Researcher: The target is small ribosomal subunit protein eS6 from Halorubrum lacusprofundi.

Target sequence: MAEFKVVIADPNTGETFQREVDGQDANRFLGRDIGDEIGGDAVGLSEHTIAITGGSDETGRPMREDVSGTRLKELLLEGGVGFEPSREGERKRITVRGREIDNDVAQINVSVVEGDDVAAALGEGDADADDADEE

Starting minibinder: RPDSRRYRVRAELEGREIPVTITMFRVRKALQADFELEGGFMTSAAVVRNKDGVWQAAILTRDGEVEEIRFRLEEQ

A model of the two together, with the target as the first chain:
């Protein structure tokens, strides 16, 4: 059974939000790729469009859009992303995973593409959650 | 990566100040970063800048927990 921690970035406000999704909500992510835009229903943002921007698994393997499917790929870096050699000739091997979400992914990164402020929509804003008590 | 920027900063994670190497880049219109933590653990997260100019992200740590990391980018 799939379960993900979804981190939602709102670039308009500079805030991030975390939702755990499972069941049918998690199924909305399975098989999707980095770069896909989907409706935000699975994370409680029914009026929003979100884009999948990345993800990570529990073993420290970031997802890469340019690696297809769910496969792992070893990259050898010479001072590229995430590596600064501390000795001459030193290289760093990193393992990345492909762009497709599967059950092995632990965290999914999304960013809001269309929609109002995420905090208000999720009821996690400092003031807005109290206004939702309408009985 | 030609569109990426790499920073060595001290960041706040789990209530402690730690050294991290951060490489920031875009995926579509979203700003993303790879974080290299102690022991070479790599994780990736979307990053945002809050009102105080502090950058933050929620990153997966070696323990499998998602924790908030905060950092500033120095102009120099």
């Amino acid at each position: 059974m799939a379960e993900f921690k979804v981190v939602i970035a709102d670039p308009n406000t500079g805030e991030t939000f975390q939702r755990e999704v499972d069941g049918q909500d998690a199924n909305r992510f399975l098989g999707r790729d980095i770069g896909d835009e989907i409706g935000g229903d699975a994370v409680g943002l029914s009026e929003h469009t979100i884009a999948i921007t990345g993800g990570s698994d529990e073993t420290g393997r970031p997802m890469r859009e340019d690696v297809s499917g769910t496969r792992l790929k070893e990259l050898l870096l010479e001072g590229g992303v995430g590596f600064e050699p501390s000795r001459e000739g030193e290289r760093k091997r990193i393992t990345v995973r492909g762009r497709e979400i599967d059950n092995d992914v632990a965290q999914i990164n999304v960013s809001v593409v269309e929609g109002d402020d995420v905090a208000a929509a999720l009821g996690e804003g400092d003031a807005d959650a109290d206004d939702a008590d309408e009985e | 990566r030609p569109d990426s920027r790499r920073y060595r900063v001290r960041a706040e994670l789990e209530g402690r100040e730690i050294p991290v190497t951060i490489t920031m880049f875009r995926v579509r219109k979203a700003l993303q970063a790879d974080f290299e933590l102690e022991g070479g653990f790599m994780t990736s997260a979307a990053v945002v800048r809050n009102k105080d100019g502090v950058w933050q992200a929620a990153i997966l740590t070696r323990d499998g927990e998602v924790e908030e990391i905060r950092f500033r980018l120095e102009e120099q």

Modeller: The structures are computed, so every binding effect is a prediction rather than a measurement.

Researcher: The first candidate puts S4A, R6E and L31F into the binder. What happens?

Modeller: Only R6 has a steady partner, through a salt bridge to target E84. The candidate underperforms in silico, so the starting design remains the reference, our best so far. E6 moves to target G80 and V81, and binder R8 also loses its E84 salt bridge. Giving up these charge pairs may contribute.

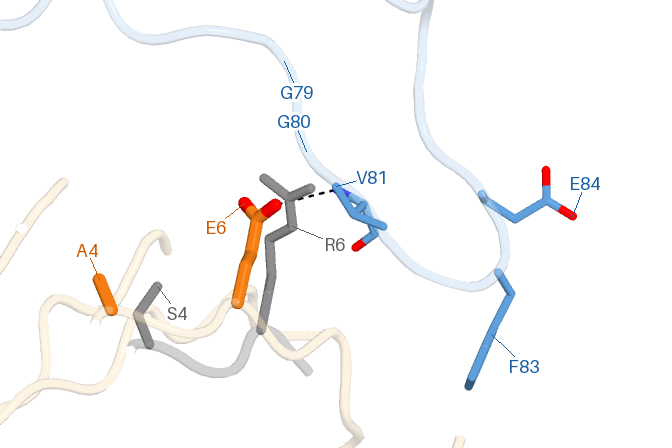
R6E and S4A near target G80, V81 and E84, with old side chains gray, new ones orange and target residues blue. In every panel, a dashed line is a polar contact in that particular model; the text goes by what most predictions agree on, which may be fewer bonds.

Researcher: What about S4A, V48A, A58Q and E68R?

Modeller: V48 lies against target A9, G14 and E15, and A58 contacts target V7 and Q107; the others lack steady partners. This set is predicted to boost binding and becomes the reference. A48 keeps only target G14, while binder Q58, R68 and the unchanged Q56 all hydrogen-bond to target T16. That network plausibly helps, though no substitution is isolated.

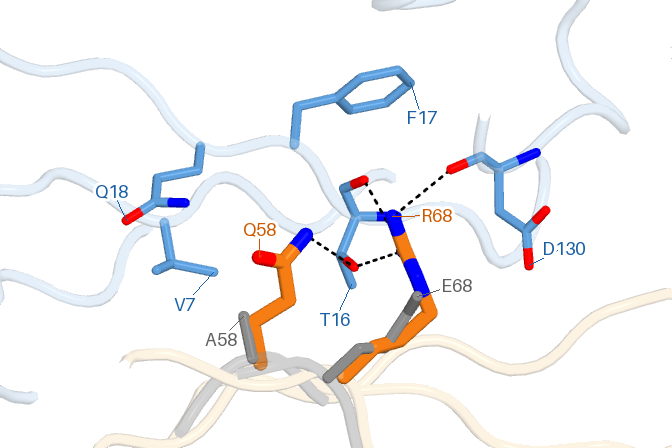
A58Q and E68R beside target V7, T16 and Q18.

Researcher: And S44N, Q56L and R68K?

Modeller: S44's backbone bonds to target N109, Q56 to target G14 and T16, and R68 to T16 too. The candidate scores level with the reference, which stays. In a shifted pose, N44 adds bonds around target G55 and S56, while L56 and K68 disengage. Gains and losses may cancel.

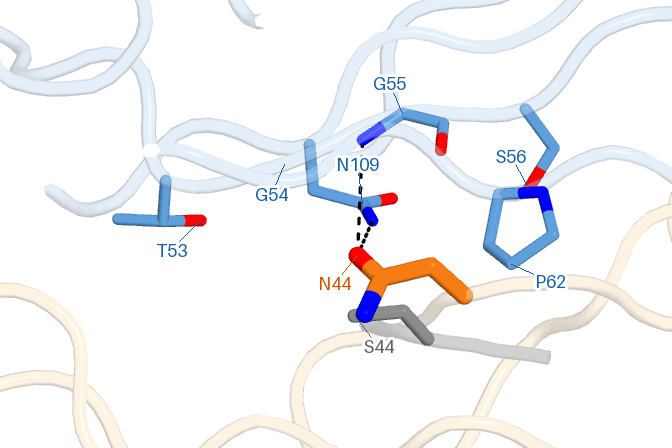
S44N among target G55, S56 and N109.

Researcher: What does V47M do?

Modeller: This loop valine only grazes target A9. Predicted binding hardly changes, so valine stays. Methionine also just brushes A9, suggesting its extra length finds little to grip.

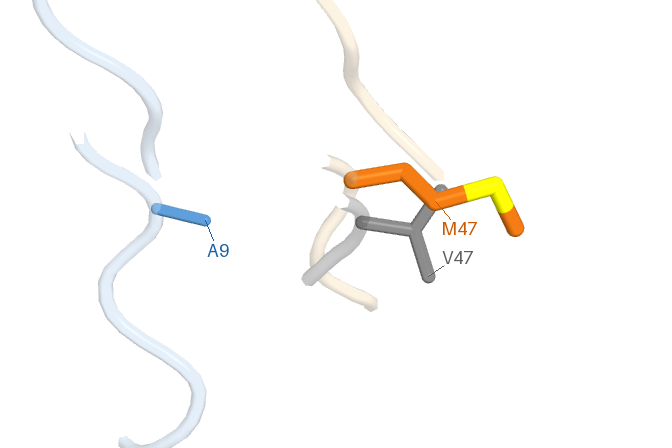
V47M next to target A9.

Researcher: And R6A alone?

Modeller: In this reference, R6 merely skims target G80, V81 and F83. The computed result is a tie, and arginine remains. Alanine has no steady contact, so the long side chain seems dispensable here.

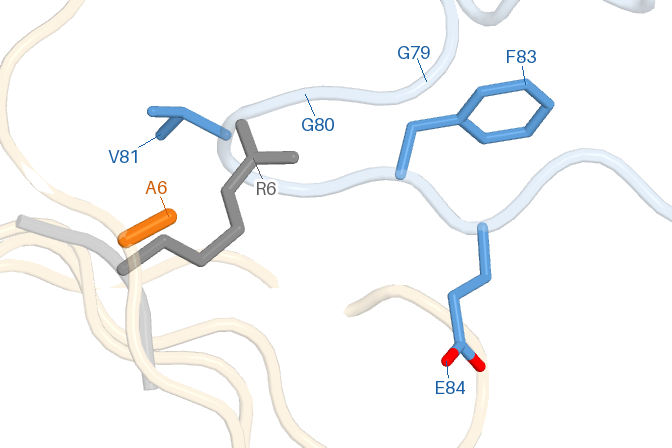
R6A near target G80, V81 and F83.

Researcher: How do V27Y, A48Q and G64K fare?

Modeller: V27 rests on target I34 and T53, A48 on target G14, and G64 brushes target K5. They score slightly below the reference and are dropped. Y27 bonds to target E65, Q48 to the target backbone around E15, and K64 pairs with target E58. However, the pose shifts and binder Q56 loses target T16, which may offset those additions.

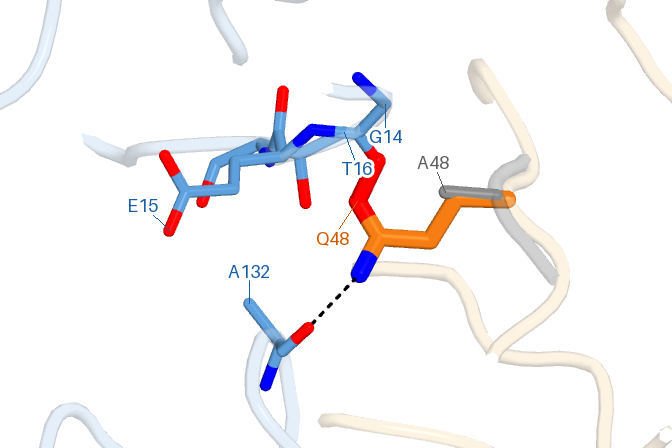
A48Q by target G14, E15 and T16, with the old binder overlaid on the new pose.

Researcher: What about R1Y, R8V, A48S and V66T?

Modeller: R1 grazes target E65, R8 is unengaged, A48 meets target G14, and V66 covers target K5, Q18 and Q107. Binding is predicted to stay much the same, so the reference holds. Y1 reaches target R64, while S48 and T66 bond to target G14 and Q107 respectively. Binder Q56 again loses target T16, perhaps evening things out.

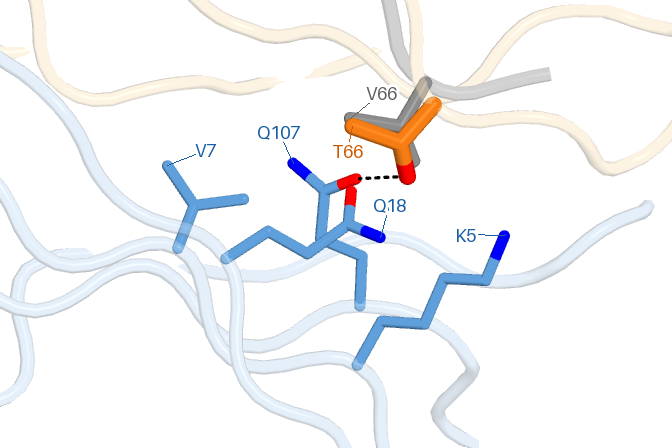
V66T beside target K5, Q18 and Q107.

Researcher: And K29R?

Modeller: K29 sits in a loop without a steady partner. Arginine slightly outperforms it in silico and is carried forward. It forms salt bridges with target E37 and E114 and leans on V113. Its longer reach and broad guanidinium group probably suit this acidic pair.

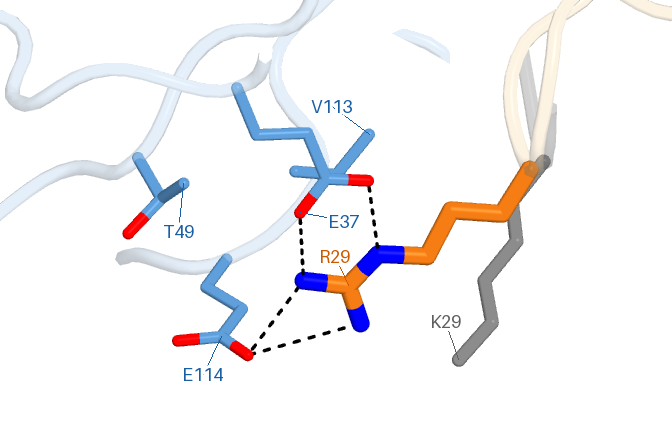
K29R with target E37, V113 and E114.

Researcher: What follows from R29N, A30G, Q32F and A48T?

Modeller: R29 holds those salt bridges, A30 skims target T53 and S111, Q32 hydrogen-bonds to target T53, and A48 meets target G14. The candidate scores far below the reference and is discarded. No reliable pose emerges, so its contacts are unknown. Removing the charge at 29 and the polar group at 32 could both matter.

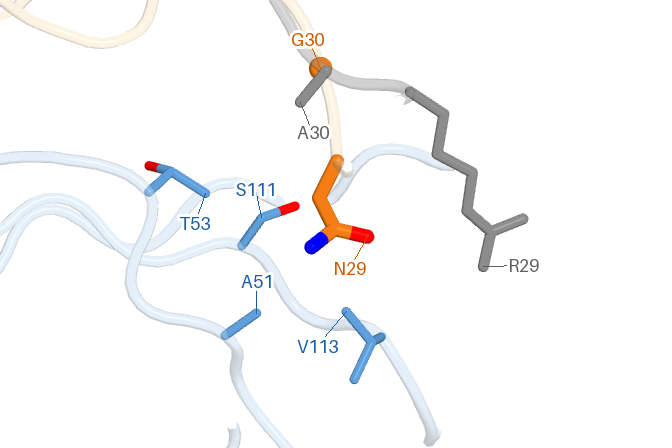
R29N and A30G near target T53, S111 and V113, with the old binder overlaid on the new pose.

Researcher: How about Q58H?

Modeller: Q58 lies against target V7 and T16, hydrogen-bonding to the latter. Histidine is predicted to diminish binding, so glutamine stays. H58 keeps those contacts and adds target F17, while binder V66 loses target K5. The contacts don't clearly explain the decline.

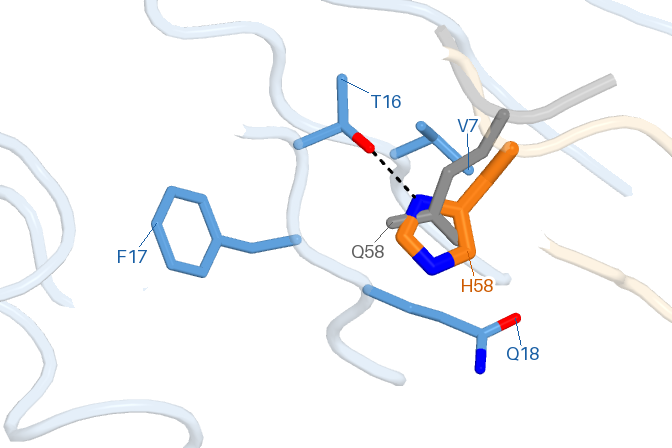
Q58H against target V7, T16 and F17.

Researcher: And E12D, Q32N, R49E and Q58L?

Modeller: E12 is unengaged, R49 skims the target around T13, and Q32 and Q58 bond to target T53 and T16 respectively. The candidate matches the reference in silico and isn't adopted. N32 keeps a T53 bond, while L58 trades its hydrogen bond for packing that extends to target F17 and Q18, possibly a fair exchange.

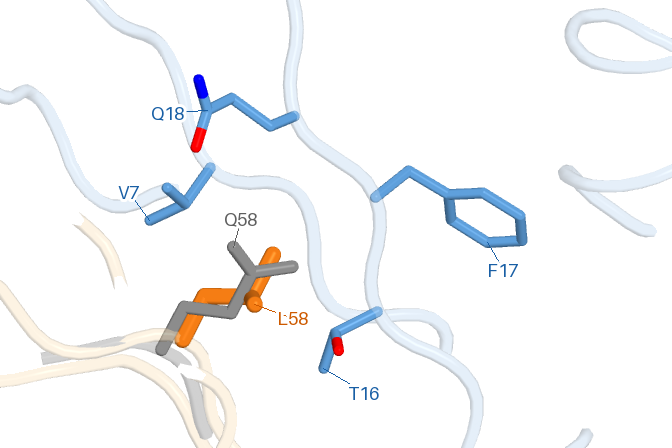
Q58L against target V7, T16, F17 and Q18.

Researcher: What do R6E, A30N and Q56N give?

Modeller: R6 has no steady partner, A30 grazes target T53 and S111, and Q56 spans target G14 to T16. This combination underperforms in silico and is set aside. N30 settles onto T53 and S111, N56 keeps only the G14 bond, and binder R29 loses both salt bridges. Disturbing that neighbouring arginine may be the cost.

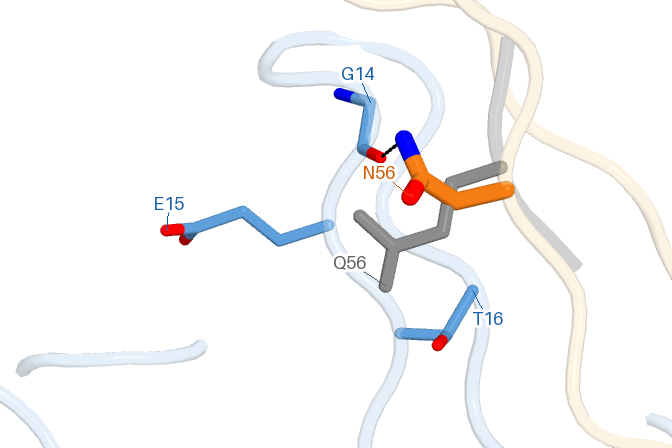
Q56N beside target G14, E15 and T16.

Researcher: And V27L, M42H and A46F?

Modeller: V27 rests on target T53, M42 brushes target G60, and A46 lightly meets several target residues, including A9, N109 and V110. Predicted binding diminishes sharply, and the reference stands. There is no trustworthy pose to inspect. Phenylalanine might overfill the space at 46, but the other substitutions could be responsible.

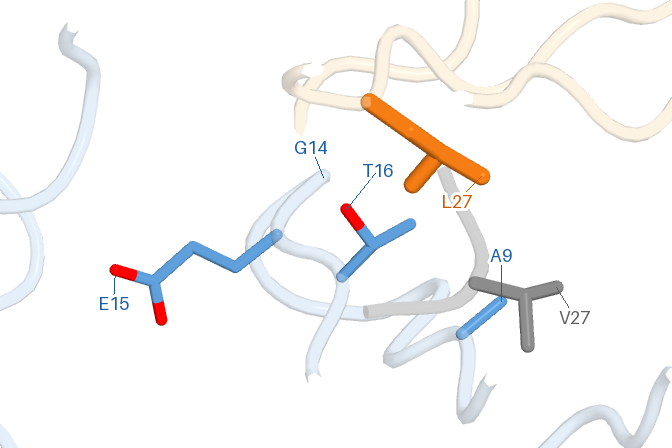
V27L with target A9, G14, E15 and T16, the old binder overlaid on the new pose.

Researcher: What about Q32N, A46P and Q56N?

Modeller: Q32 bonds to target T53, A46 sits loosely by target A9, and Q56 bonds to target G14 and T16. The candidate scores above the reference and replaces it. P46 nestles against target V7, A9, N109 and V110, N32 bridges target T53 and N109, and N56 retains G14. Proline's compact ring may fit this largely nonpolar patch, though the gain belongs to the set.

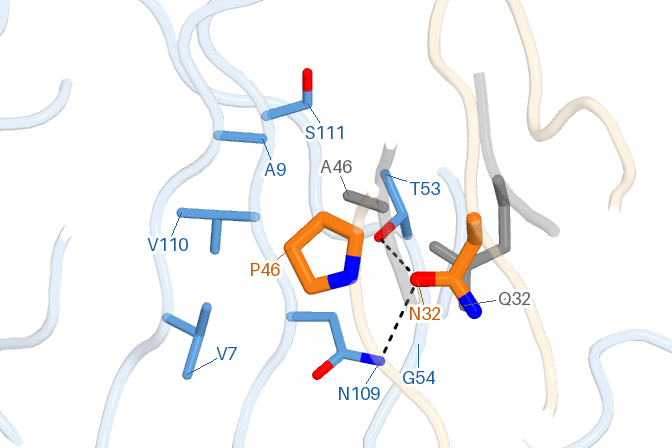
A46P and Q32N among target V7, A9, T53 and N109.

Researcher: How do D34V, F41S and S44Y compare?

Modeller: D34 grazes target P62 and V81, F41 covers target T59 and G60, and S44 bonds to target S56, Q107 and N109. They underperform heavily in silico and are rejected. V34 meets V81, but S41 disengages, and Y44, despite reaching target T53 and G54, loses the S56 bond and the side-chain bond to N109. Losing the ring at 41 or crowding 44 could explain it.

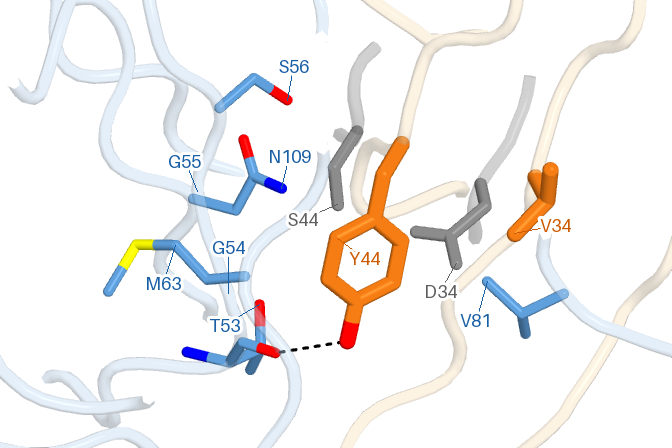
S44Y and D34V near target G54, S56, V81 and N109.

Researcher: And F41W?

Modeller: F41 lies over the target loop at T59 and G60. Tryptophan is predicted to boost binding and is kept. Its partners are the same, so the larger ring probably covers them better; glycine leaves the backbone exposed to a flat side chain.

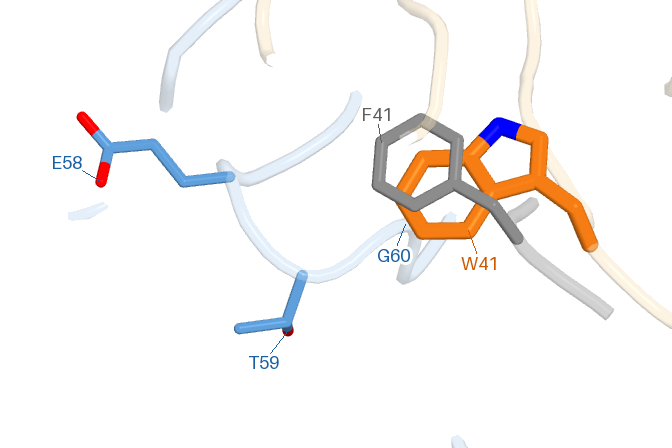
F41W by target E58, T59 and G60.

Researcher: Which design is best overall?

Modeller: The one carrying S4A, K29R, Q32N, F41W, A46P, V48A, Q56N, A58Q and E68R. It far outperforms the start in silico, with a moderately confident predicted interface.

Final sequence: RPDARRYRVRAELEGREIPVTITMFRVRRALNADFELEGGWMTSAPVARNKDGVWNAQILTRDGEVERIRFRLEEQ

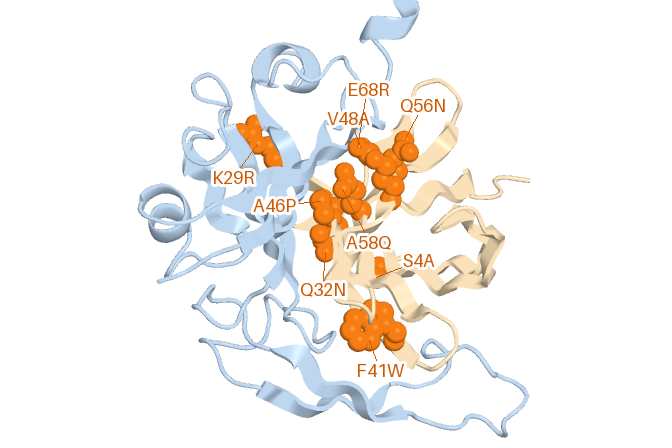
The final complex, with the target pale blue, the binder pale orange and side chains that differ from the start as orange spheres.

Researcher: What does this target want from a binder?

Modeller: Single substitutions show the predictions favoring a large aromatic at binder 41 over target T59 and G60, glutamine rather than histidine at 58 and, slightly, arginine at 29 between target E37 and E114.

Grouped substitutions give less certain guidance. They favor proline at 46 against target V7 and A9, an amide at 32 for target T53, a small polar residue at 44 by target N109, and valine at 27 with alanine at 48. Hydrogen-bonding side chains at 56, 58 and 68 suit the target's G14 to T16 strand, although leucine at 56 or 58 appears tolerated.

The predictions discourage combinations that put bulky aromatics at binder 32, 44 or 46, place glutamate at 6, strip the ring from 41, or cost R29 its salt bridges.